Shaping a nanobody against a phage head-tail connector protein

The starting design is a 118-residue nanobody, modelled against a mostly helical surface of a phage gp6-like head-tail connector protein from Dysgonomonas.

Target sequence: MSKISTIEQIEALFMPTAFEIVKKQNPDIDDIDALSLSWKILWSASDLYDEAIENGQTESQALSIAFDLFSNTYQSIAS

Starting nanobody: QVKLEESGGGLVQAGGSLRLSCAASGSISSIHSMGWFRQAPGKEREFVADIILSRGRTYYADSVKGRFTIYRDNYKNTVYLQMNSLKPEDTAVYYCNAFDLPRIRQYWGQGTQVTVSS

Numbering runs sequentially along each chain, without an antibody scheme. The binder's CDR2 loop lies along the target's Trp43 and acidic Asp47, Asp50, Glu51 and Glu54. CDR3 covers target Leu37, Lys40 and Ile41, while CDR1 reaches target Ser44. All structures and outcomes here are computed by a prediction model, not measured. Each trial makes replacements in the binder's working design, the best so far, and only improvements are carried forward.

1. Q: Where does Ile52→Leu + Ser54→Arg land relative to the working design? A: Above it in predicted binding, so both replacements stay. In CDR2, Leu52 rests against target Asp47 as isoleucine did. Ser54 had no lasting contact, whereas Arg54 forms salt bridges with target Asp47 and Glu51. Charge pairing plausibly helps, though binder Ile104 also gains contacts with target Ile21, Val22 and Gln25.

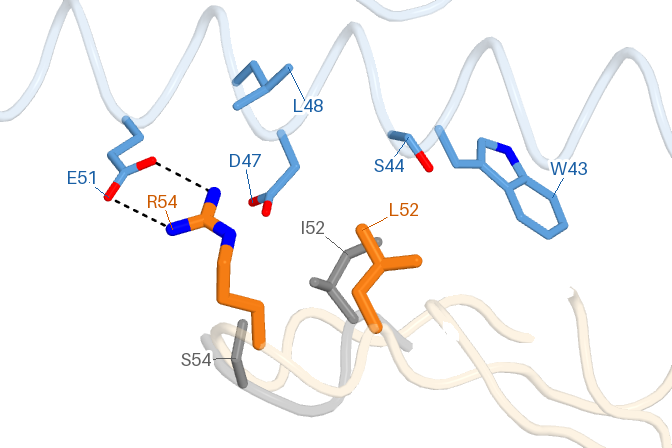
Ile52→Leu + Ser54→Arg near target Trp43, Asp47 and Glu51, with old side chains gray, new ones orange and target residues blue. These views use one predicted model apiece and draw its polar contacts as dashes; the text goes by what most predictions agree on, which may be fewer bonds.

2. Q: Is predicted binding worse or better with Asp50→Asn + Tyr59→Arg? A: Worse. Both CDR2 positions still touch target Trp43, but neutral Asn50 loses the salt bridge that aspartate made with target Lys40. That loss may explain the decline, as may giving up the aromatic ring at binder position 59.

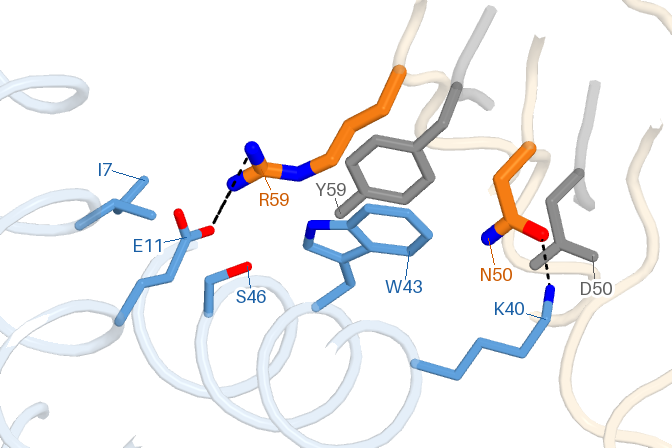
Asp50→Asn + Tyr59→Arg near target Lys40, Trp43 and Ser46.

3. Q: What verdict does Asp50→Pro + Arg103→Leu earn? A: Unfavorable; predicted binding goes down. Proline keeps contact with target Trp43 but has no charge to offer Lys40. In CDR3, Arg103's backbone hydrogen bond to target Gln25 disappears, and leucine only grazes that residue. Either loss could matter.

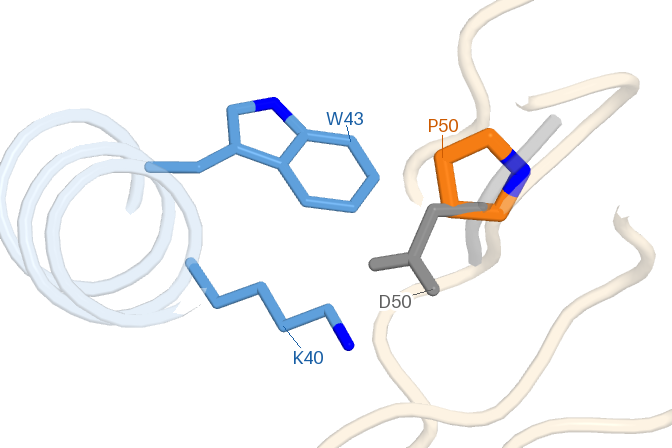
Asp50→Pro beside target Lys40 and Trp43.

4. Q: Is Arg55→Gly + Arg105→Lys a gain or a loss for predicted binding? A: Seemingly a large loss. In CDR2, Arg55 forms salt bridges with target Asp47 and Glu54 and lies against Glu51; glycine keeps none of this. CDR3 position 105 only brushes the target with either side chain, so the missing Arg55 is the likelier cause.

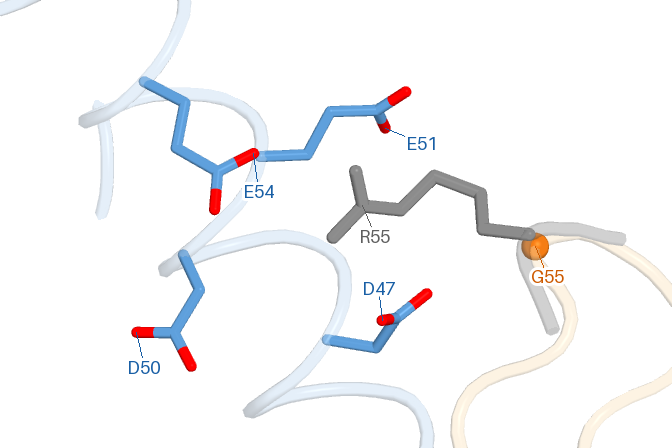
Arg55→Gly near target Asp47, Glu51 and Glu54.

5. Q: Would Ser33→Asp + Arg55→Leu be expected to lose grip on the target? A: Yes, its predicted grip loosens sharply. Ser33, in CDR1, hardly touched target Lys40, while Arg55 engaged the acidic patch. The variant cannot be placed reliably, so its contacts are unknown, but leucine has no way to pair with those carboxylates.

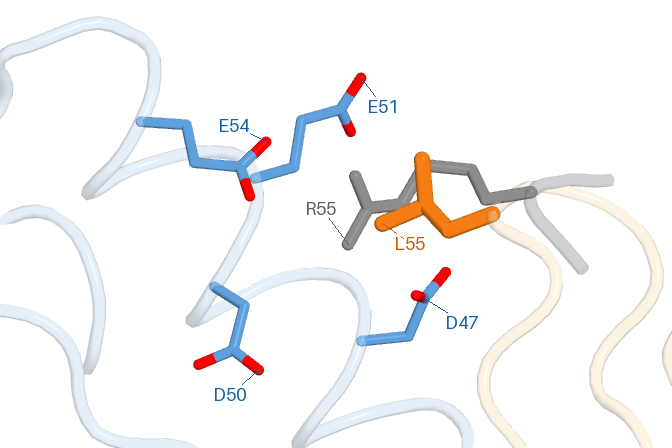
Arg55→Leu near target Asp47, Glu51 and Glu54.

6. Q: Can Phe99→Val + Ile104→Val out-bind the working design? A: No, it roughly ties in the prediction and is set aside. In CDR3, Val99 keeps target Leu37 but loses Lys40. Val104 keeps target Ile21, Val22, Gln25 and a backbone hydrogen bond to Asn26, while losing Ile41, Thr73 and Ile77. Binder Leu101 now packs against target Ile41, perhaps compensating.

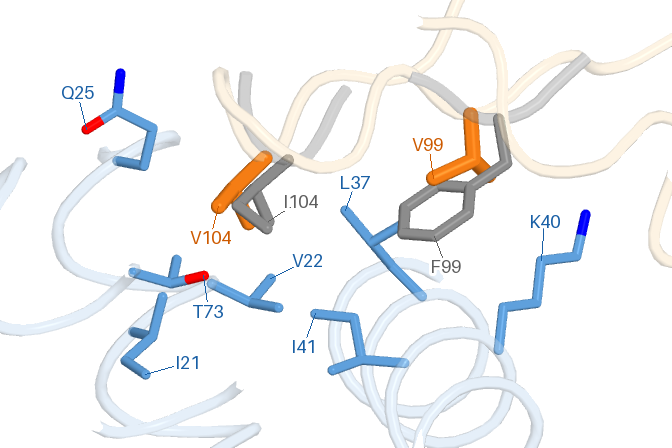
Phe99→Val + Ile104→Val among target Ile21, Val22, Leu37 and Lys40.

7. Q: Where does Arg55→Thr + Phe99→Leu stand against the working design? A: Far below it in predicted binding. Leu99 preserves phenylalanine's contacts with target Leu37 and Lys40. Thr55 hydrogen-bonds to target Asp47, but arginine's salt bridges and its contact with Glu51 are gone. A short polar side chain seems a poor substitute for a long, charged one.

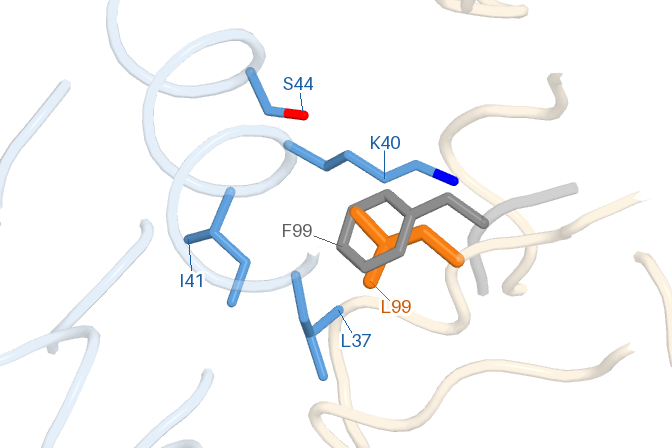
Phe99→Leu near target Leu37, Lys40 and Ile41.

8. Q: Does predicted binding get worse or better with Leu52→Ile + Ile104→Val? A: Neither; it is about unchanged, and the working design stands. Ile52 meets target Asp47 as leucine did, although binder Arg54 loses its salt bridge there. Val104 again gives up target Ile41, Thr73 and Ile77 while holding Ile21, Val22, Gln25 and Asn26, suggesting that the latter group matters more.

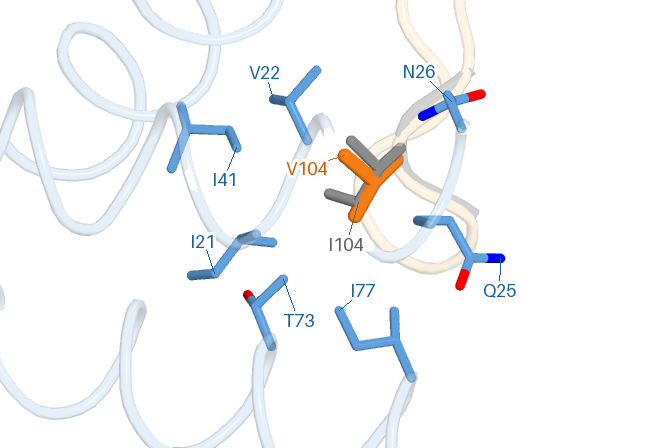
Ile104→Val among target Ile21, Val22, Gln25 and Ile77.

9. Q: What is the verdict on Arg103→Thr + Ile104→Leu? A: Unfavorable; computed binding falls. Thr103 lacks arginine's backbone hydrogen bond to target Gln25. Leu104 retains only target Ile41 and Thr73, losing the contacts that valine preserved. Isoleucine and valine both branch close to the backbone, a shape that may suit this site, though the change at 103 could equally be responsible.

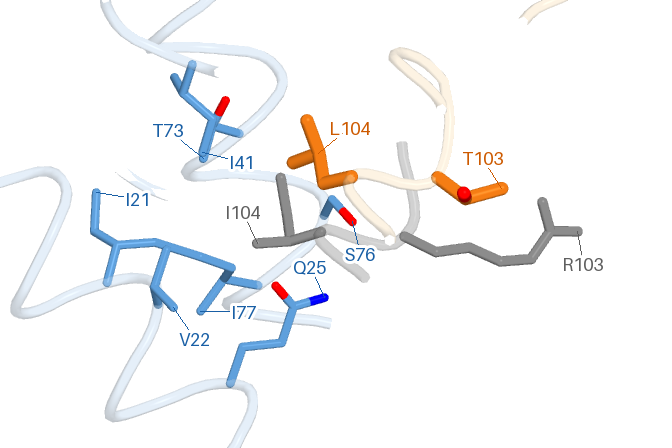
Arg103→Thr + Ile104→Leu near target Ile21, Gln25, Ile41 and Thr73.

10. Q: Would you call Asp50→Thr + Leu52→Val a gain or a loss? A: A large predicted loss. Val52 still touches target Asp47 and Thr50 still touches Trp43, but the salt bridge to target Lys40 vanishes, along with binder Asn97's hydrogen bond to it. A new hydrogen bond from binder Gln106 to that lysine apparently cannot make up the difference.

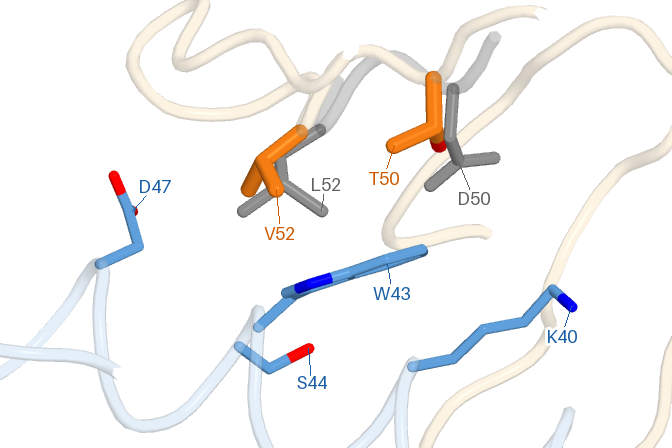
Asp50→Thr + Leu52→Val near target Lys40, Trp43 and Asp47.

11. Q: Would Phe99→Tyr + Leu101→Ala loosen the modelled grip? A: No, it stays about the same, and neither replacement is kept. Tyr99 covers target Leu37 and Lys40 just as phenylalanine does. Leu101 only skimmed target Ile41, Ser44 and Leu69, so alanine's lack of steady contact probably costs little.

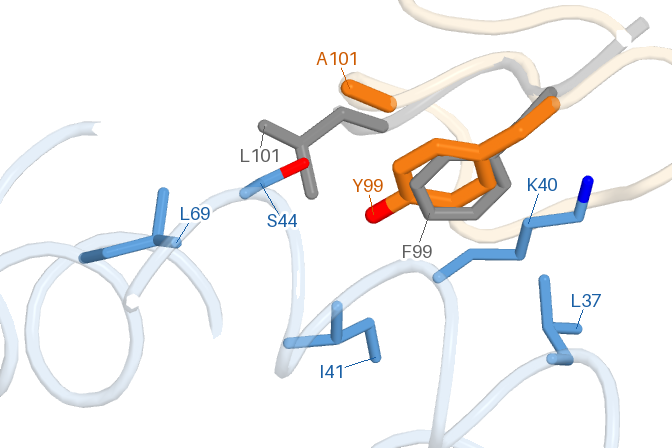
Phe99→Tyr + Leu101→Ala near target Leu37, Lys40 and Ile41.

12. Q: Can Ile104→Val + Gln106→Asp beat the working design in predicted binding? A: Yes, and both replacements are carried forward. Val104 holds target Ile21, Val22, Gln25, Asn26 and Ile77, releasing Ile41 and Thr73, while binder Leu101 picks up Ile41. In CDR3, Asp106 touches target Leu37 as glutamine did. Valine's earlier ties hint that aspartate contributes, perhaps through attraction to target Lys40, but the contacts do not explain the gain.

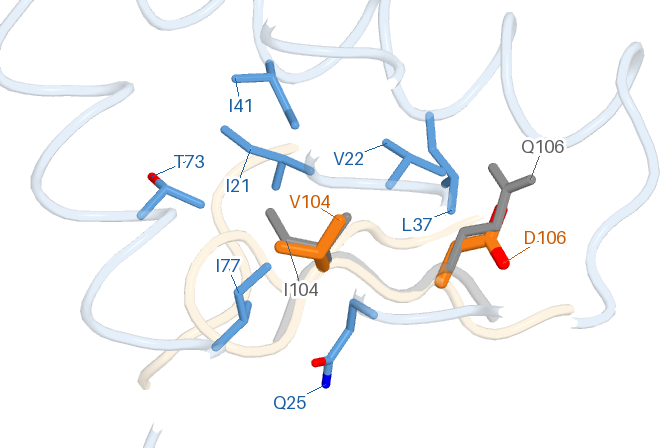
Ile104→Val + Gln106→Asp near target Ile21, Val22, Gln25 and Leu37.

13. Q: Where does Arg54→Tyr + Pro102→Arg land against this working design? A: Below it in predicted binding. Tyr54 lies against target Glu51 and hydrogen-bonds to it, but arginine's salt bridges to Asp47 and Glu51 are lost. In CDR3, Arg102 lacks proline's backbone hydrogen bond to target Ser76. Lost charge and a more flexible loop are both plausible causes.

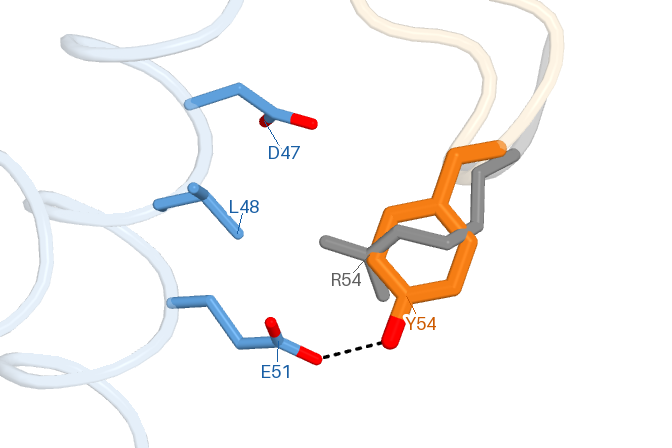
Arg54→Tyr near target Asp47, Leu48 and Glu51.

14. Q: Is computed binding worse or better with Phe99→Trp + Asp106→Leu? A: Much worse. Trp99 adds target Ser44 and Thr73 to phenylalanine's contacts, and Leu106 trades Leu37 for Asp33 and Lys40. Meanwhile, binder Arg45 loses its salt bridge to target Asp33, and binder Pro102 its hydrogen bond to Ser76. The bulkier ring may displace the loop, or the negative charge may be missed.

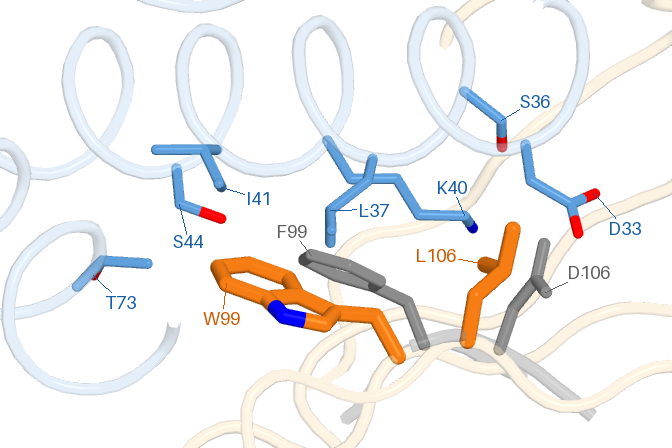
Phe99→Trp + Asp106→Leu near target Asp33, Leu37, Lys40 and Ile41.

15. Q: What verdict would you give Asp50→Ser + Leu101→Ile? A: Strongly unfavorable; predicted binding drops steeply. Ser50 keeps target Trp43 but forfeits the salt bridge to Lys40, and Ile101 merely brushes the target's Ile41, where leucine sat snugly. Binder Asp106 now pairs with target Lys40 without rescuing the design, suggesting that the position of the charge matters.

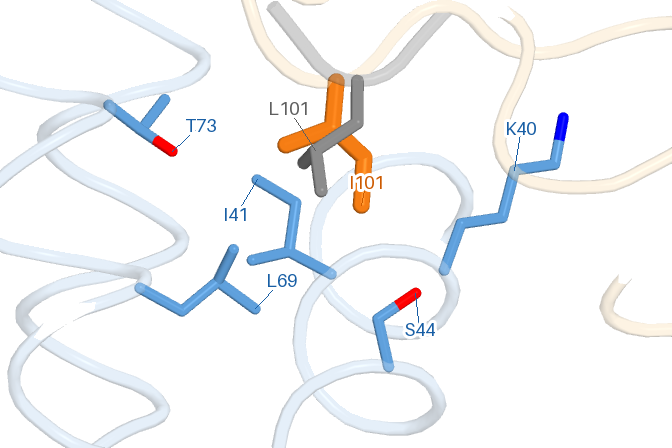
Leu101→Ile near target Lys40, Ile41 and Leu69.

16. Q: Does Arg55→His + Asp106→Ile come out as a gain or a loss? A: Seemingly a large loss in predicted binding. No dependable binding arrangement emerges, so new contacts cannot be read. Histidine is shorter than arginine and mostly neutral, making it an unlikely partner for both target Asp47 and Glu54. Isoleucine also removes the charge beside target Leu37.

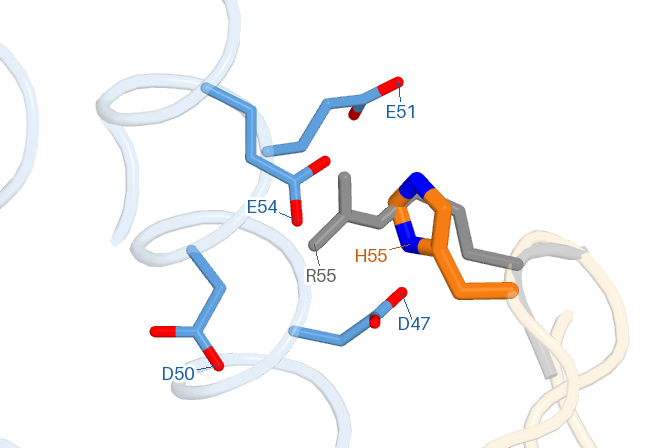
Arg55→His near target Asp47, Glu51 and Glu54.

17. Q: Would Arg55→Met + Arg57→Asn be predicted to lose grip? A: Yes, severely. Met55 lies against target Asp47 and Glu51 and makes a backbone hydrogen bond to Asp47, but arginine's salt bridges are gone. Nearby in CDR2, Asn57 exchanges a salt bridge with target Asp50 for a hydrogen bond to Asp47. Packing and hydrogen bonds appear unable to replace positive charge here.

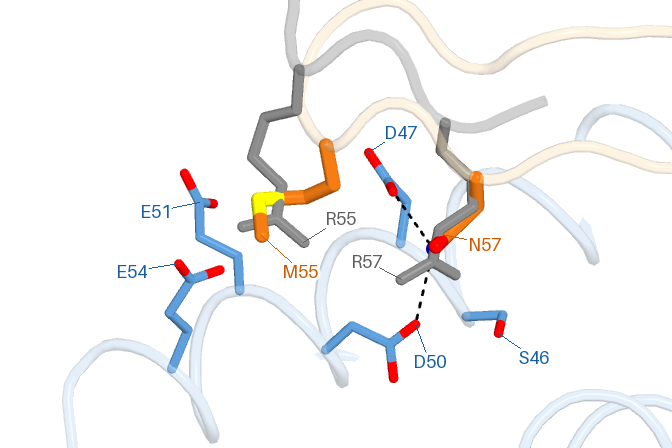
Arg55→Met + Arg57→Asn near target Asp47, Asp50, Glu51 and Glu54.

18. Q: Can His32→Asp + Tyr59→Phe out-bind the working design? A: Yes, according to the prediction, and both are kept. In CDR1, His32 has no persistent contact in the working design, whereas Asp32 hydrogen-bonds to target Ser44. Phe59 preserves tyrosine's packing against target Trp43, so the hydroxyl seems dispensable. Either replacement could account for the gain.

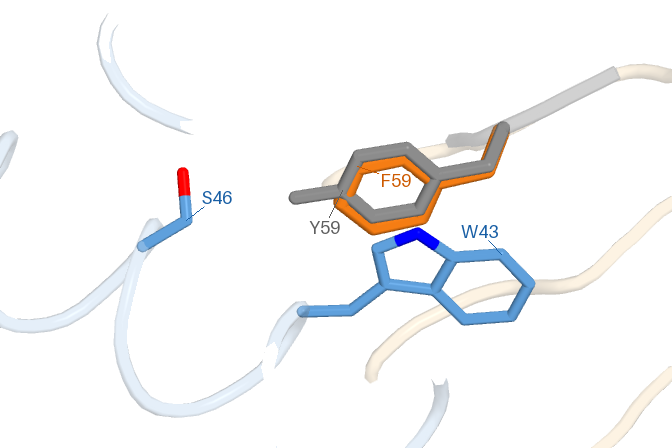
Tyr59→Phe beside target Trp43 and Ser46.

The best design overall comes from trial 18 and carries His32→Asp + Ile52→Leu + Ser54→Arg + Tyr59→Phe + Ile104→Val + Gln106→Asp. Its interface is modelled with confidence, and its predicted binding is far better than the starting design's.

Final nanobody: QVKLEESGGGLVQAGGSLRLSCAASGSISSIDSMGWFRQAPGKEREFVADILLRRGRTFYADSVKGRFTIYRDNYKNTVYLQMNSLKPEDTAVYYCNAFDLPRVRDYWGQGTQVTVSS

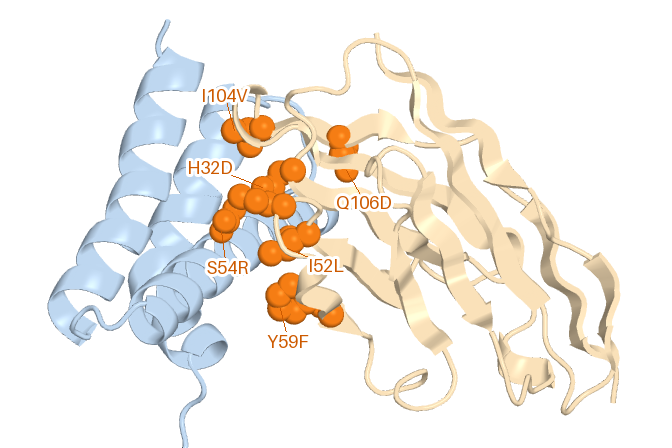
The final complex, with the target pale blue, the binder pale orange and side chains that differ from the start as orange spheres.

So what does this target want? The predictions favor complementary charge, although replacements always came in pairs and individual roles are inferred. Binder Arg54, Arg55 and Arg57 meet the target's acidic Asp47, Asp50, Glu51 and Glu54, and every variant lacking Arg55 fares far worse. Binder Asp50 pairs with target Lys40, and every variant lacking it declines. The predictions also favor aspartate at binder position 106, for less clear reasons, and at 32, facing target Ser44.

Around these charges, they favor moderate hydrophobic side chains on the binder: Phe47, Leu52 and Phe59 against target Trp43, phenylalanine or tyrosine at 99 over target Leu37 and Lys40, and valine or isoleucine at 104 against target Ile21 and Val22. Binder Pro102 and Arg103 supply backbone hydrogen bonds that seem worth preserving. The predictions argue most against neutralizing binder Arg55 or Asp50, and more tentatively against tryptophan at 99, leucine at 104 or a hydrophobic side chain at 106.